# Substitutions in a nanobody designed against beta-phosphoglucomutase

The starting design was a nanobody (VHH) seated against a helix of beta-phosphoglucomutase and the segment leading into the next strand. All structures and binding effects described here were predicted, not measured, and may be mistaken.

Target sequence: MLEKYEQYQGFIFDMDGTLLDSMPEHLNAWEITAKKFGFPFSRDWLNGLGGMPSYKIVAEINREFDLQLDAQEIARFKMATFDEIATDIEIIDCTNKVLQAYAGKKPIAIGTGSQRILAERLLCLSGLFDKVDVLVSANEVEAHKPNPDTFLKAAKLLNLKPSACVVFEDTELGKKAAHAAKMDCYMVEGNKLVFYPYITND

Starting nanobody: QWQLVESGGGLVQAGGSLRLSCTASGFTFRGNPSGWYRQTAGNEREWVAFIFSDGSTEYADSVKGRFTISRDNAKNTVYLQMNSLKPEDTAVYYCAARNFEIGRFSWGQGTPVTVSS

Structure prediction before any mutation:
């Protein structure tokens, strides 16, 4: 089972939808926010933007619907709403098994599109705070998923080459970010991990 | 290398109070998450209270309303005020601190707390 991971020296996990079953509550918070500020809401469309920080998701909403919403105000409201409604977020079993097998044995990082404070709170509430060595949040990079910056910074802070690391993700943007970082990716699909290797551009 | 030193543990009667302190050297609590854990015999350490990088706090359900975590940045110290103590609060209490940007996590040595009935 775990033998396929032994080749890697470091493990980089996305948080929402990968380690934590938090995406339903994020989408619920977006729905409440959309009602409050009067912009169109599509659960599937917003779910496809997973991996972006909330303020960049607002920028995408502005572009898509030709709006001029205040990205910082709306992101703040959405995150406050999420904090209020998200009380019992479960750990995703397939990724947690890998994390627990290597915690304390090999370096573990989080690479998330969430803001730092939310990521800290979720790691605390889920019991993962002491299992993770490095956190790279939206606050620590200028370019976000699908750009490689989050995962490249995670590898750097672990003192590892990208080729020695593996990424765990649940979104298309996250997989693109992992491959842009020249890292193999395991995707969460139906409670399974599906392998998407980095393929060199030959 | 950074070091966390806990103090303030001891023996106390049920219903009583204790204040634990954790002073850091080589590490700065300001802007970094830290917290308190506790451990009973034969069990893993469990978190009790956290203070996050922005100063906001969170508590385990078992201690909400009775325990308060705080941070004094000038003294580089994190406190746990424990009120209305119960025998179930008996444990070794550990300070924990994390700098996620350099990949460092540290435990203190632990301070025993015994709450007698």
């Amino acid at each position: 089972m775990l033998e396929k991971y032994e080749q890697y020296q470091g493990f980089i996990f996305d948080m929402d939808g990968t380690l934590l079953d938090s995406m339903p509550e994020h989408l619920n918070a977006w729905e409440i926010t959309a009602k409050k500020f009067g912009f169109p809401f599509s659960r599937d469309w917003l779910n496809g933007l997973g991996g972006m920080p909330s303020y960049k998701i607002v920028a995408e909403i502005n572009r898509e619907f030709d709006l001029q919403l205040d990205a910082q105000e709306i992101a703040r409201f959405k995150m406050a709403t999420f904090d209020e409604i998200a009380t019992d977020i479960e750990i995703i079993d397939c990724t947690n098994k890998v994390l627990q097998a290597y915690a304390g044995k090999k370096p573990i990082a989080i690479g998330t599109g969430s803001q730092r404070i939310l990521a800290e709170r979720l790691l605390c509430l889920s019991g993962l705070f002491d299992k993770v060595d490095v956190l790279v949040s939206a606050n620590e990079v200028e370019a976000h998923k699908p750009n490689p910056d989050t995962f490249l910074k995670a590898a750097k802070l672990l003192n590892l080459k990208p080729s020695a690391c593996v990424v765990f993700e649940d979104t298309e943007l996250g997989k693109k970010a992992a491959h842009a970082a020249k890292m193999d990716c395991y995707m969460v699909e139906g409670n399974k991990l599906v392998f998407y290797p980095y393929i060199t551009n030959d | 290398q950074w070091q966390l030193v806990e103090s303030g543990g001891g023996l106390v009667q049920a219903g009583g109070s204790l204040r634990l302190s954790c002073t850091a050297s080589g590490f700065t609590f300001r802007g970094n998450p830290s917290g308190w854990y506790r451990q009973t015999a034969g069990n893993e350490r469990e978190w009790v209270a956290f203070i996050f990088s922005d100063g906001s706090t969170e508590y385990a359900d078992s201690v909400k309303g009775r325990f308060t975590i705080s941070r004094d940045n000038a003294k580089n110290t994190v406190y746990l005020q424990m009120n209305s103590l119960k025998p179930e609060d008996t444990a070794v209490y550990y300070c924990a601190a994390r700098n996620f940007e350099i990949g460092r996590f540290s435990w203190g040595q632990g301070t025993p707390v015994t709450v007698s009935s």

Numbering is sequential along each chain and follows no antibody scheme. In CDR2, Phe50 and Phe52 flanked target Cys124, Ser53 hydrogen-bonded to target Glu120, and Glu58 formed a salt bridge with target Arg121. Framework Trp47 covered target Cys124 and Leu125. In CDR3, Arg98, Phe100 and Phe105 gathered around target Phe129, while Glu101 paired with target Arg116.

## 1. F100W

F100W, in CDR3, left predicted affinity about the same, and the starting design remained the incumbent. Phenylalanine had rested on target Phe129, Val132, Val134 and Leu135. Tryptophan kept Leu135 but turned toward target Arg116, Glu120 and Glu140, hydrogen-bonding to Glu120. The polar contacts may have offset the lost hydrophobic packing.

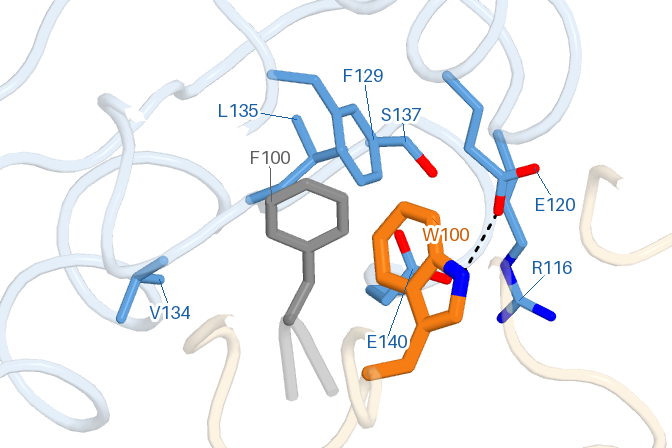
F100W is shown with the old side chain gray, the new one orange and target residues, including Glu120, Phe129 and Leu135, blue. Each close-up shows one of several predicted models, with close polar atoms joined by dashes; a bond that most other predictions lack is treated as absent in the text.

## 2. F50Y

Predicted affinity fell with F50Y in CDR2, and the candidate was dropped. Both rings lay against target Cys124 and Phe129, a largely nonpolar patch that may accommodate a hydroxyl poorly. Elsewhere, binder Phe100 lost target Phe129, Val132 and Val134, although binder Glu44 gained a salt bridge with target Lys131.

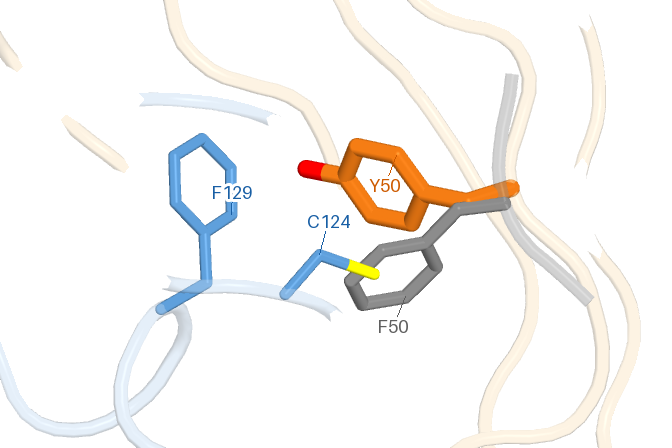
F50Y is shown beside target Cys124 and Phe129.

## 3. F52V/S53G/R98Y/F100V

F52V/S53G/R98Y/F100V, spanning CDR2 and CDR3, produced a large predicted loss and was discarded. It removed the packing rings at 52 and 100, the serine hydroxyl facing target Glu120, and the arginine bonded to the backbone of target Phe129 and Val132. The candidate could not be placed reliably, and no single substitution could be blamed.

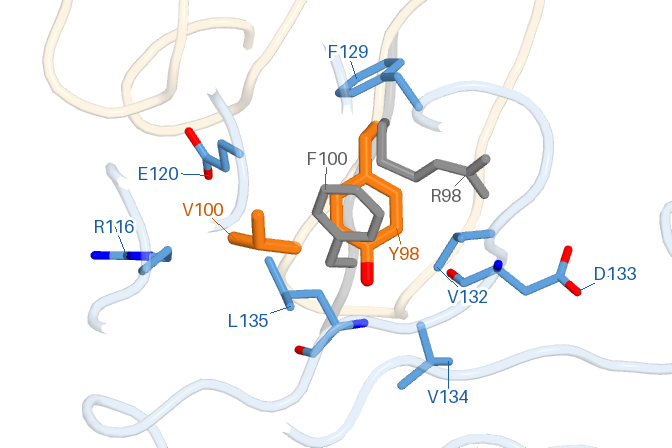
F100V and R98Y are laid onto the earlier design's pose near target Phe129, Val132 and Leu135.

## 4. G103A

G103A made no appreciable difference to the modelled interaction and was not kept. This CDR3 glycine had only grazed target Asp133 and Val134. Alanine did likewise and also brushed target Leu157, suggesting that its methyl group buried little surface.

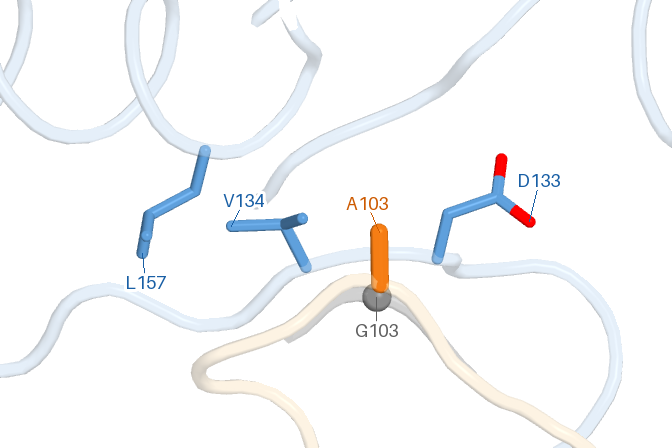
G103A is shown with target Asp133, Val134 and Leu157.

## 5. S53R

By the model, S53R made the nanobody far less likely to bind, so the incumbent stood. The CDR2 serine had hydrogen-bonded to target Glu120 through both backbone and side chain. No dependable pose emerged for arginine. Although its charge could complement glutamate, it may have been too long for this close contact, or repelled by target Arg116.

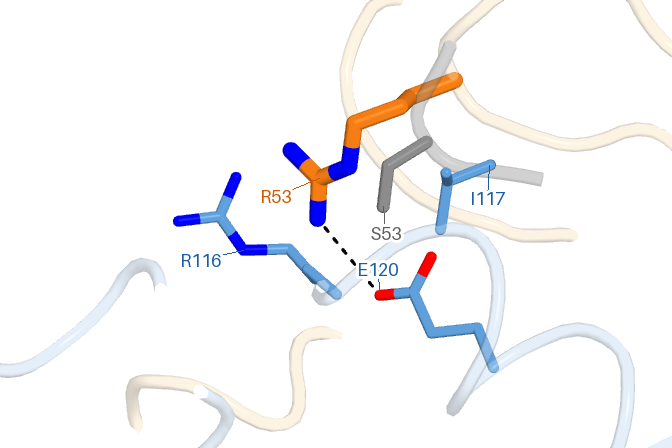
S53R appears with target Arg116, Ile117 and Glu120.

## 6. F105L

Predicted affinity rose with F105L in CDR3, and this candidate became the incumbent. Phenylalanine had contacted target Phe129 and Asp130, whereas leucine retained only Asp130. A smaller hydrophobic side chain may have fitted more easily, but the contacts alone did not explain the gain.

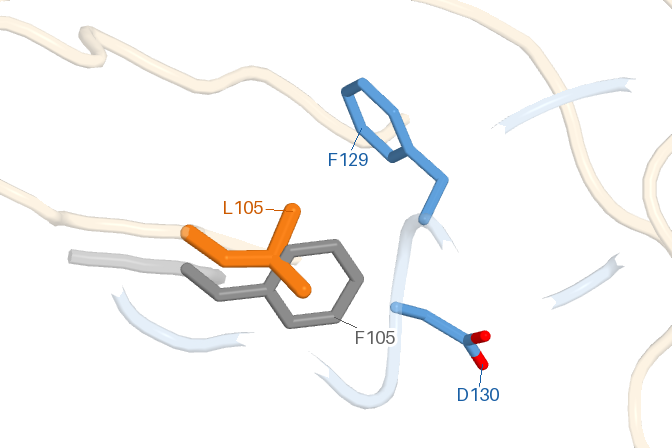
F105L is shown against target Phe129 and Asp130.

## 7. R104L

R104L left predicted binding essentially unchanged and was not adopted. Arginine and leucine each made only glancing contact with target Asp133, so the charge at this CDR3 position apparently contributed little in this background.

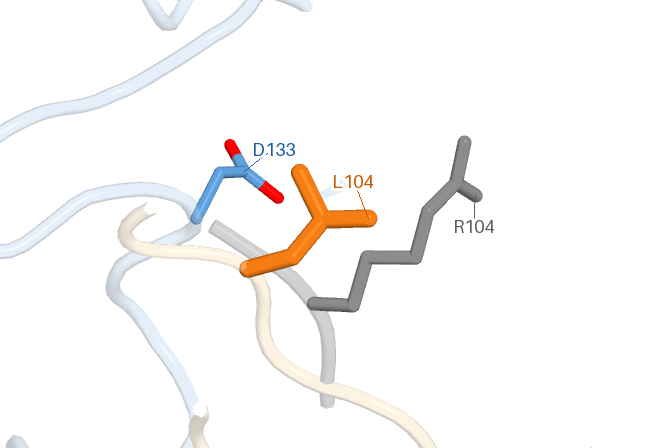
R104L is shown near target Asp133.

## 8. F100W with Leu105

Repeated on the Leu105 incumbent, F100W strengthened the modelled interaction and was carried forward. Here phenylalanine had touched target Glu120, Phe129 and Leu135. Tryptophan left Phe129, added target Arg116, Ser137 and Glu140, and hydrogen-bonded to Glu120, while binder Arg98 lost a bond to the backbone of target Asp133.

The indole offers a broader face and an NH donor that phenylalanine lacks. Because similar contacts brought no benefit in candidate 1, their value apparently depended on binder residue 105.

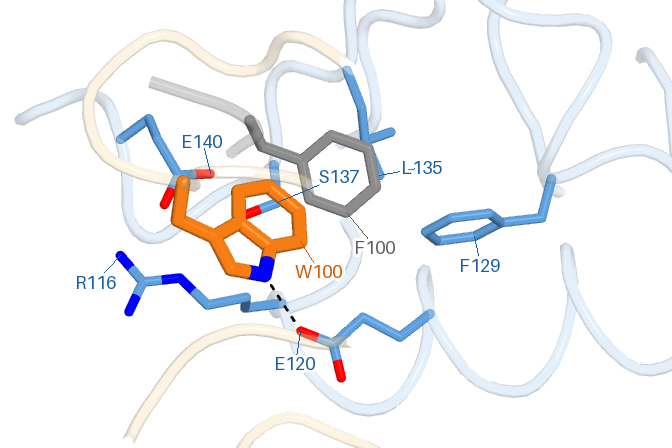
F100W is shown among target Arg116, Glu120, Leu135, Ser137 and Glu140.

## 9. R30S/W100R/I102T/L105F

Predicted affinity fell sharply with R30S/W100R/I102T/L105F, which was rejected. Arg100 formed a salt bridge with target Glu120, but gave up most of tryptophan's packing and sat near the like charge of target Arg116. Binder Ser53 and Trp47 lost their hydrogen bonds to the target. Position 30 in CDR1 stayed off the interface, 102 remained marginal, and L105F reversed an earlier favorable substitution. These effects could not be separated.

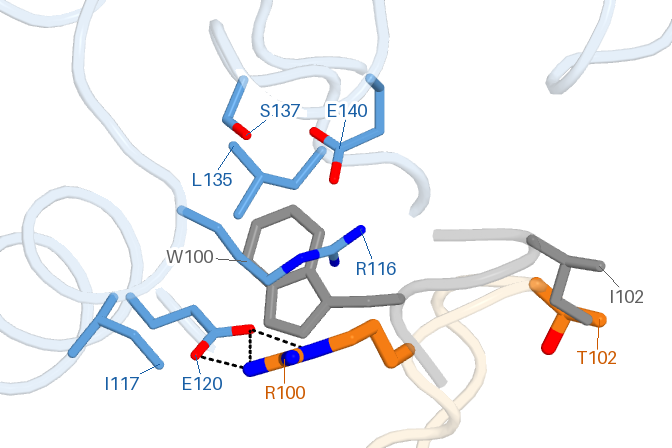
W100R and I102T appear with target Arg116, Glu120 and Leu135.

## 10. F52T/D54R/S56Q/R98M

F52T/D54R/S56Q/R98M was predicted to impair binding and was set aside. In CDR2, Thr52 surrendered most of the ring's helix packing, Gln56 lost serine's hydrogen bond to target Arg121, and Arg54 still met target Ile117. Met98 preserved packing with target Phe129 and Leu135 but lacked the donors to reproduce arginine's bonds to the target backbone. Any of these losses could have contributed.

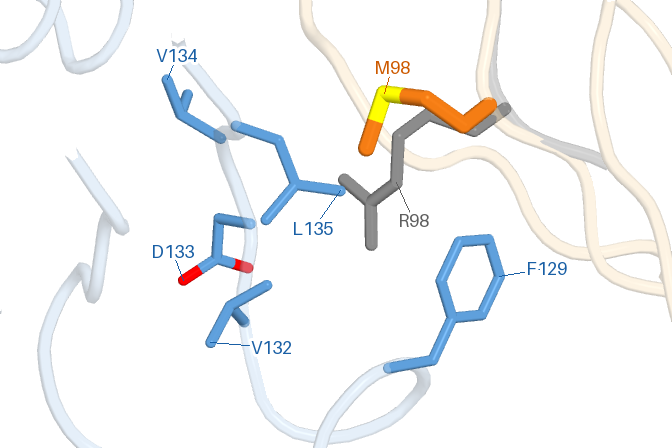
R98M is shown beside target Phe129, Val132 and Leu135.

## 11. F50G/F52L/W100R/R104G

The modelled interaction weakened with F50G/F52L/W100R/R104G, leaving the incumbent in place. Gly50 lost contact with target Cys124 and Phe129, Leu52 no longer reached Cys124, and Arg100 again approached target Arg116. Gly104 made a backbone hydrogen bond to target Asp133, replacing the contacts that arginine had by then formed with target Val134 and Leu157. Reduced packing and charge repulsion were plausible causes, though neither was isolated.

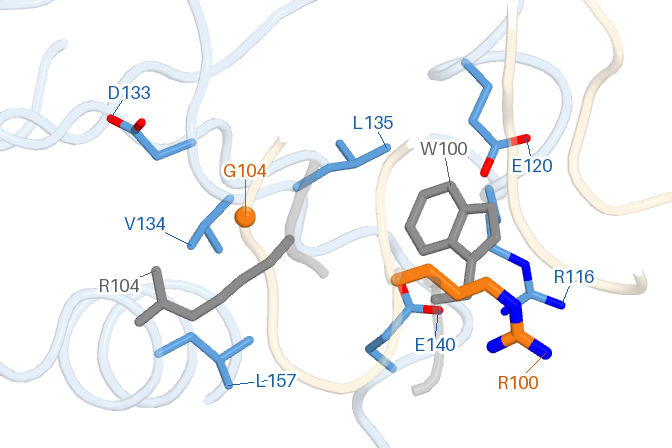
W100R and R104G appear with target Arg116, Asp133, Val134 and Leu157.

## 12. R30I/F52L/N99S/G103A

R30I/F52L/N99S/G103A gave a predicted gain and became the incumbent. Leu52 stayed against target Glu120 and Arg121 while releasing Cys124, and Ala103 lost glycine's backbone hydrogen bond with target Leu135. Positions 30 and 99 had no persistent target contact before or after.

Elsewhere, binder Arg98 regained its bond to the backbone of target Asp133, binder Trp100 reached target Val132, and binder Glu58 shifted its packing from target Leu125 to Arg121. The loops may have settled more favorably, but no individual substitution could be credited.

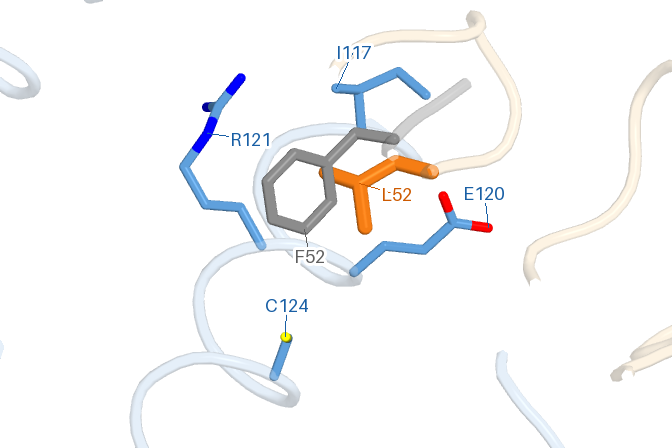
F52L is shown against target Ile117, Glu120, Arg121 and Cys124.

## 13. G31S/S53P/E58D/R98K

A large predicted loss followed G31S/S53P/E58D/R98K, and the candidate was discarded. Pro53, with neither a hydroxyl nor a backbone NH, lost the hydrogen bonds to target Arg116 and Glu120. The shorter Asp58 touched target Leu125 instead of pairing with Arg121. Lys98 still bonded to the backbone of target Phe129 and Val132, but not Asp133, and Ser31 made no lasting contact. The combined erosion of polar contacts probably mattered.

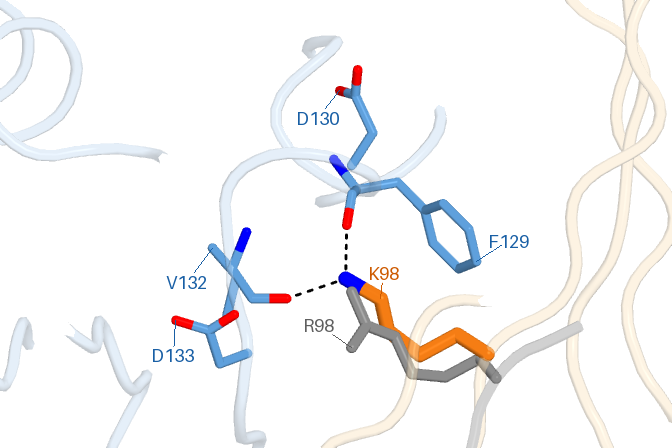
R98K appears with target Phe129, Asp130, Val132 and Asp133.

## 14. G31A

With G31A in CDR1, predicted affinity held about level, and the incumbent was retained. Glycine had merely skimmed target Arg116 and alanine made no stable contact, consistent with a peripheral position.

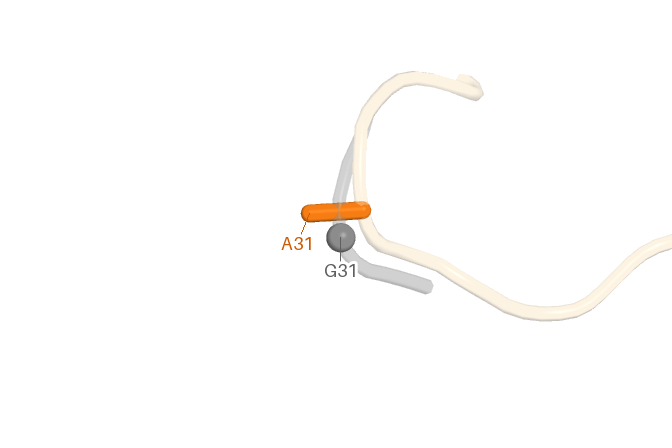
G31A is shown with no target residue close enough to be drawn.

## 15. W100R

W100R alone made the modelled interaction much weaker and was rejected. Tryptophan had hydrogen-bonded to target Glu120 and covered target Phe129 and Val132 through Leu135. Arginine exchanged these for contact with target Arg116 and a salt bridge with target Glu140, while binder Glu101 lost its salt bridge with Arg116. Lost packing and like-charge repulsion probably outweighed the new ion pair, and may also have affected candidates 9 and 11.

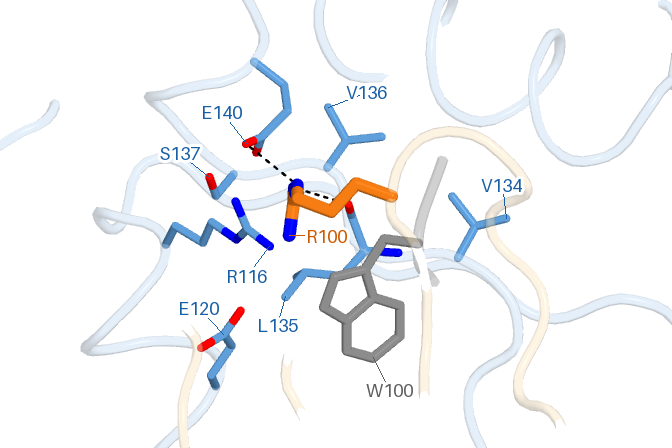
W100R is shown among target Arg116, Glu120, Leu135 and Glu140.

## 16. R98H

R98H lowered predicted affinity and was not kept. Histidine still lay against target Phe129 but lost arginine's hydrogen bonds to the backbone of target Phe129, Val132 and Asp133. Binder Trp100 also moved away from those residues. Arginine's reach and multiple donors appeared to suit this stretch of backbone, consistent with the losses in candidates carrying tyrosine, methionine or lysine here.

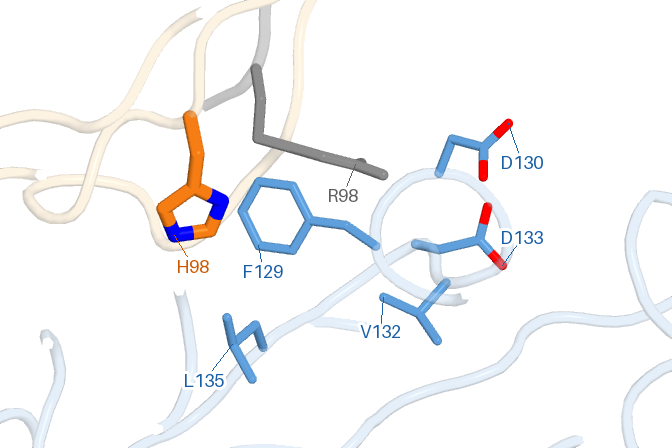
R98H is shown beside target Phe129, Val132 and Asp133.

## The resulting design and the target's preferences

Candidate 12 was the best overall. It carried R30I/F52L/N99S/F100W/G103A/F105L, had a confidently modelled interface, and was predicted to bind far better than the starting design.

Final nanobody: QWQLVESGGGLVQAGGSLRLSCTASGFTFIGNPSGWYRQTAGNEREWVAFILSDGSTEYADSVKGRFTISRDNAKNTVYLQMNSLKPEDTAVYYCAARSWEIARLSWGQGTPVTVSS

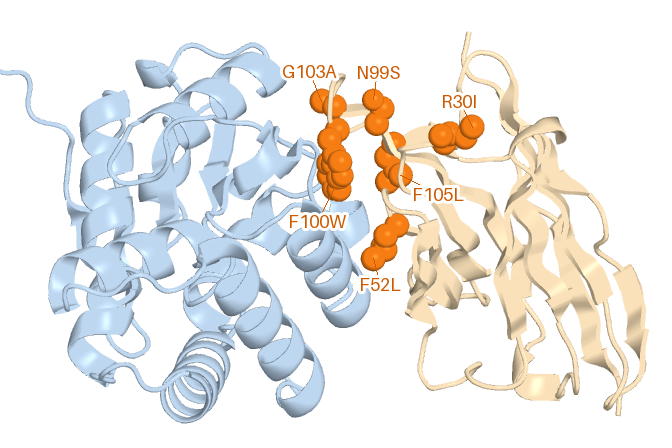
The final complex is shown with the target pale blue, the binder pale orange and side chains that differ from the start as orange spheres.

The predictions favored a binder with arginine at 98 to donate hydrogen bonds to the target backbone, and a compact serine at 53 to engage target Glu120. They preferred leucine to phenylalanine at 105 and, with that leucine present, tryptophan at 100 for broad packing and a further bond to Glu120. Phenylalanine suited position 50 better than tyrosine, whereas 52 tolerated leucine alongside other substitutions. Binder Trp47, Glu58 and Glu101 supplied packing and salt bridges, though none was tested alone.

Single substitutions at the binder's peripheral positions 31, 103 and 104 changed little. The predictions argued against arginine at 53 or 100, near target Arg116, against a hydroxyl on the ring at 50, and against replacing Arg98 with a side chain offering less reach or fewer donors.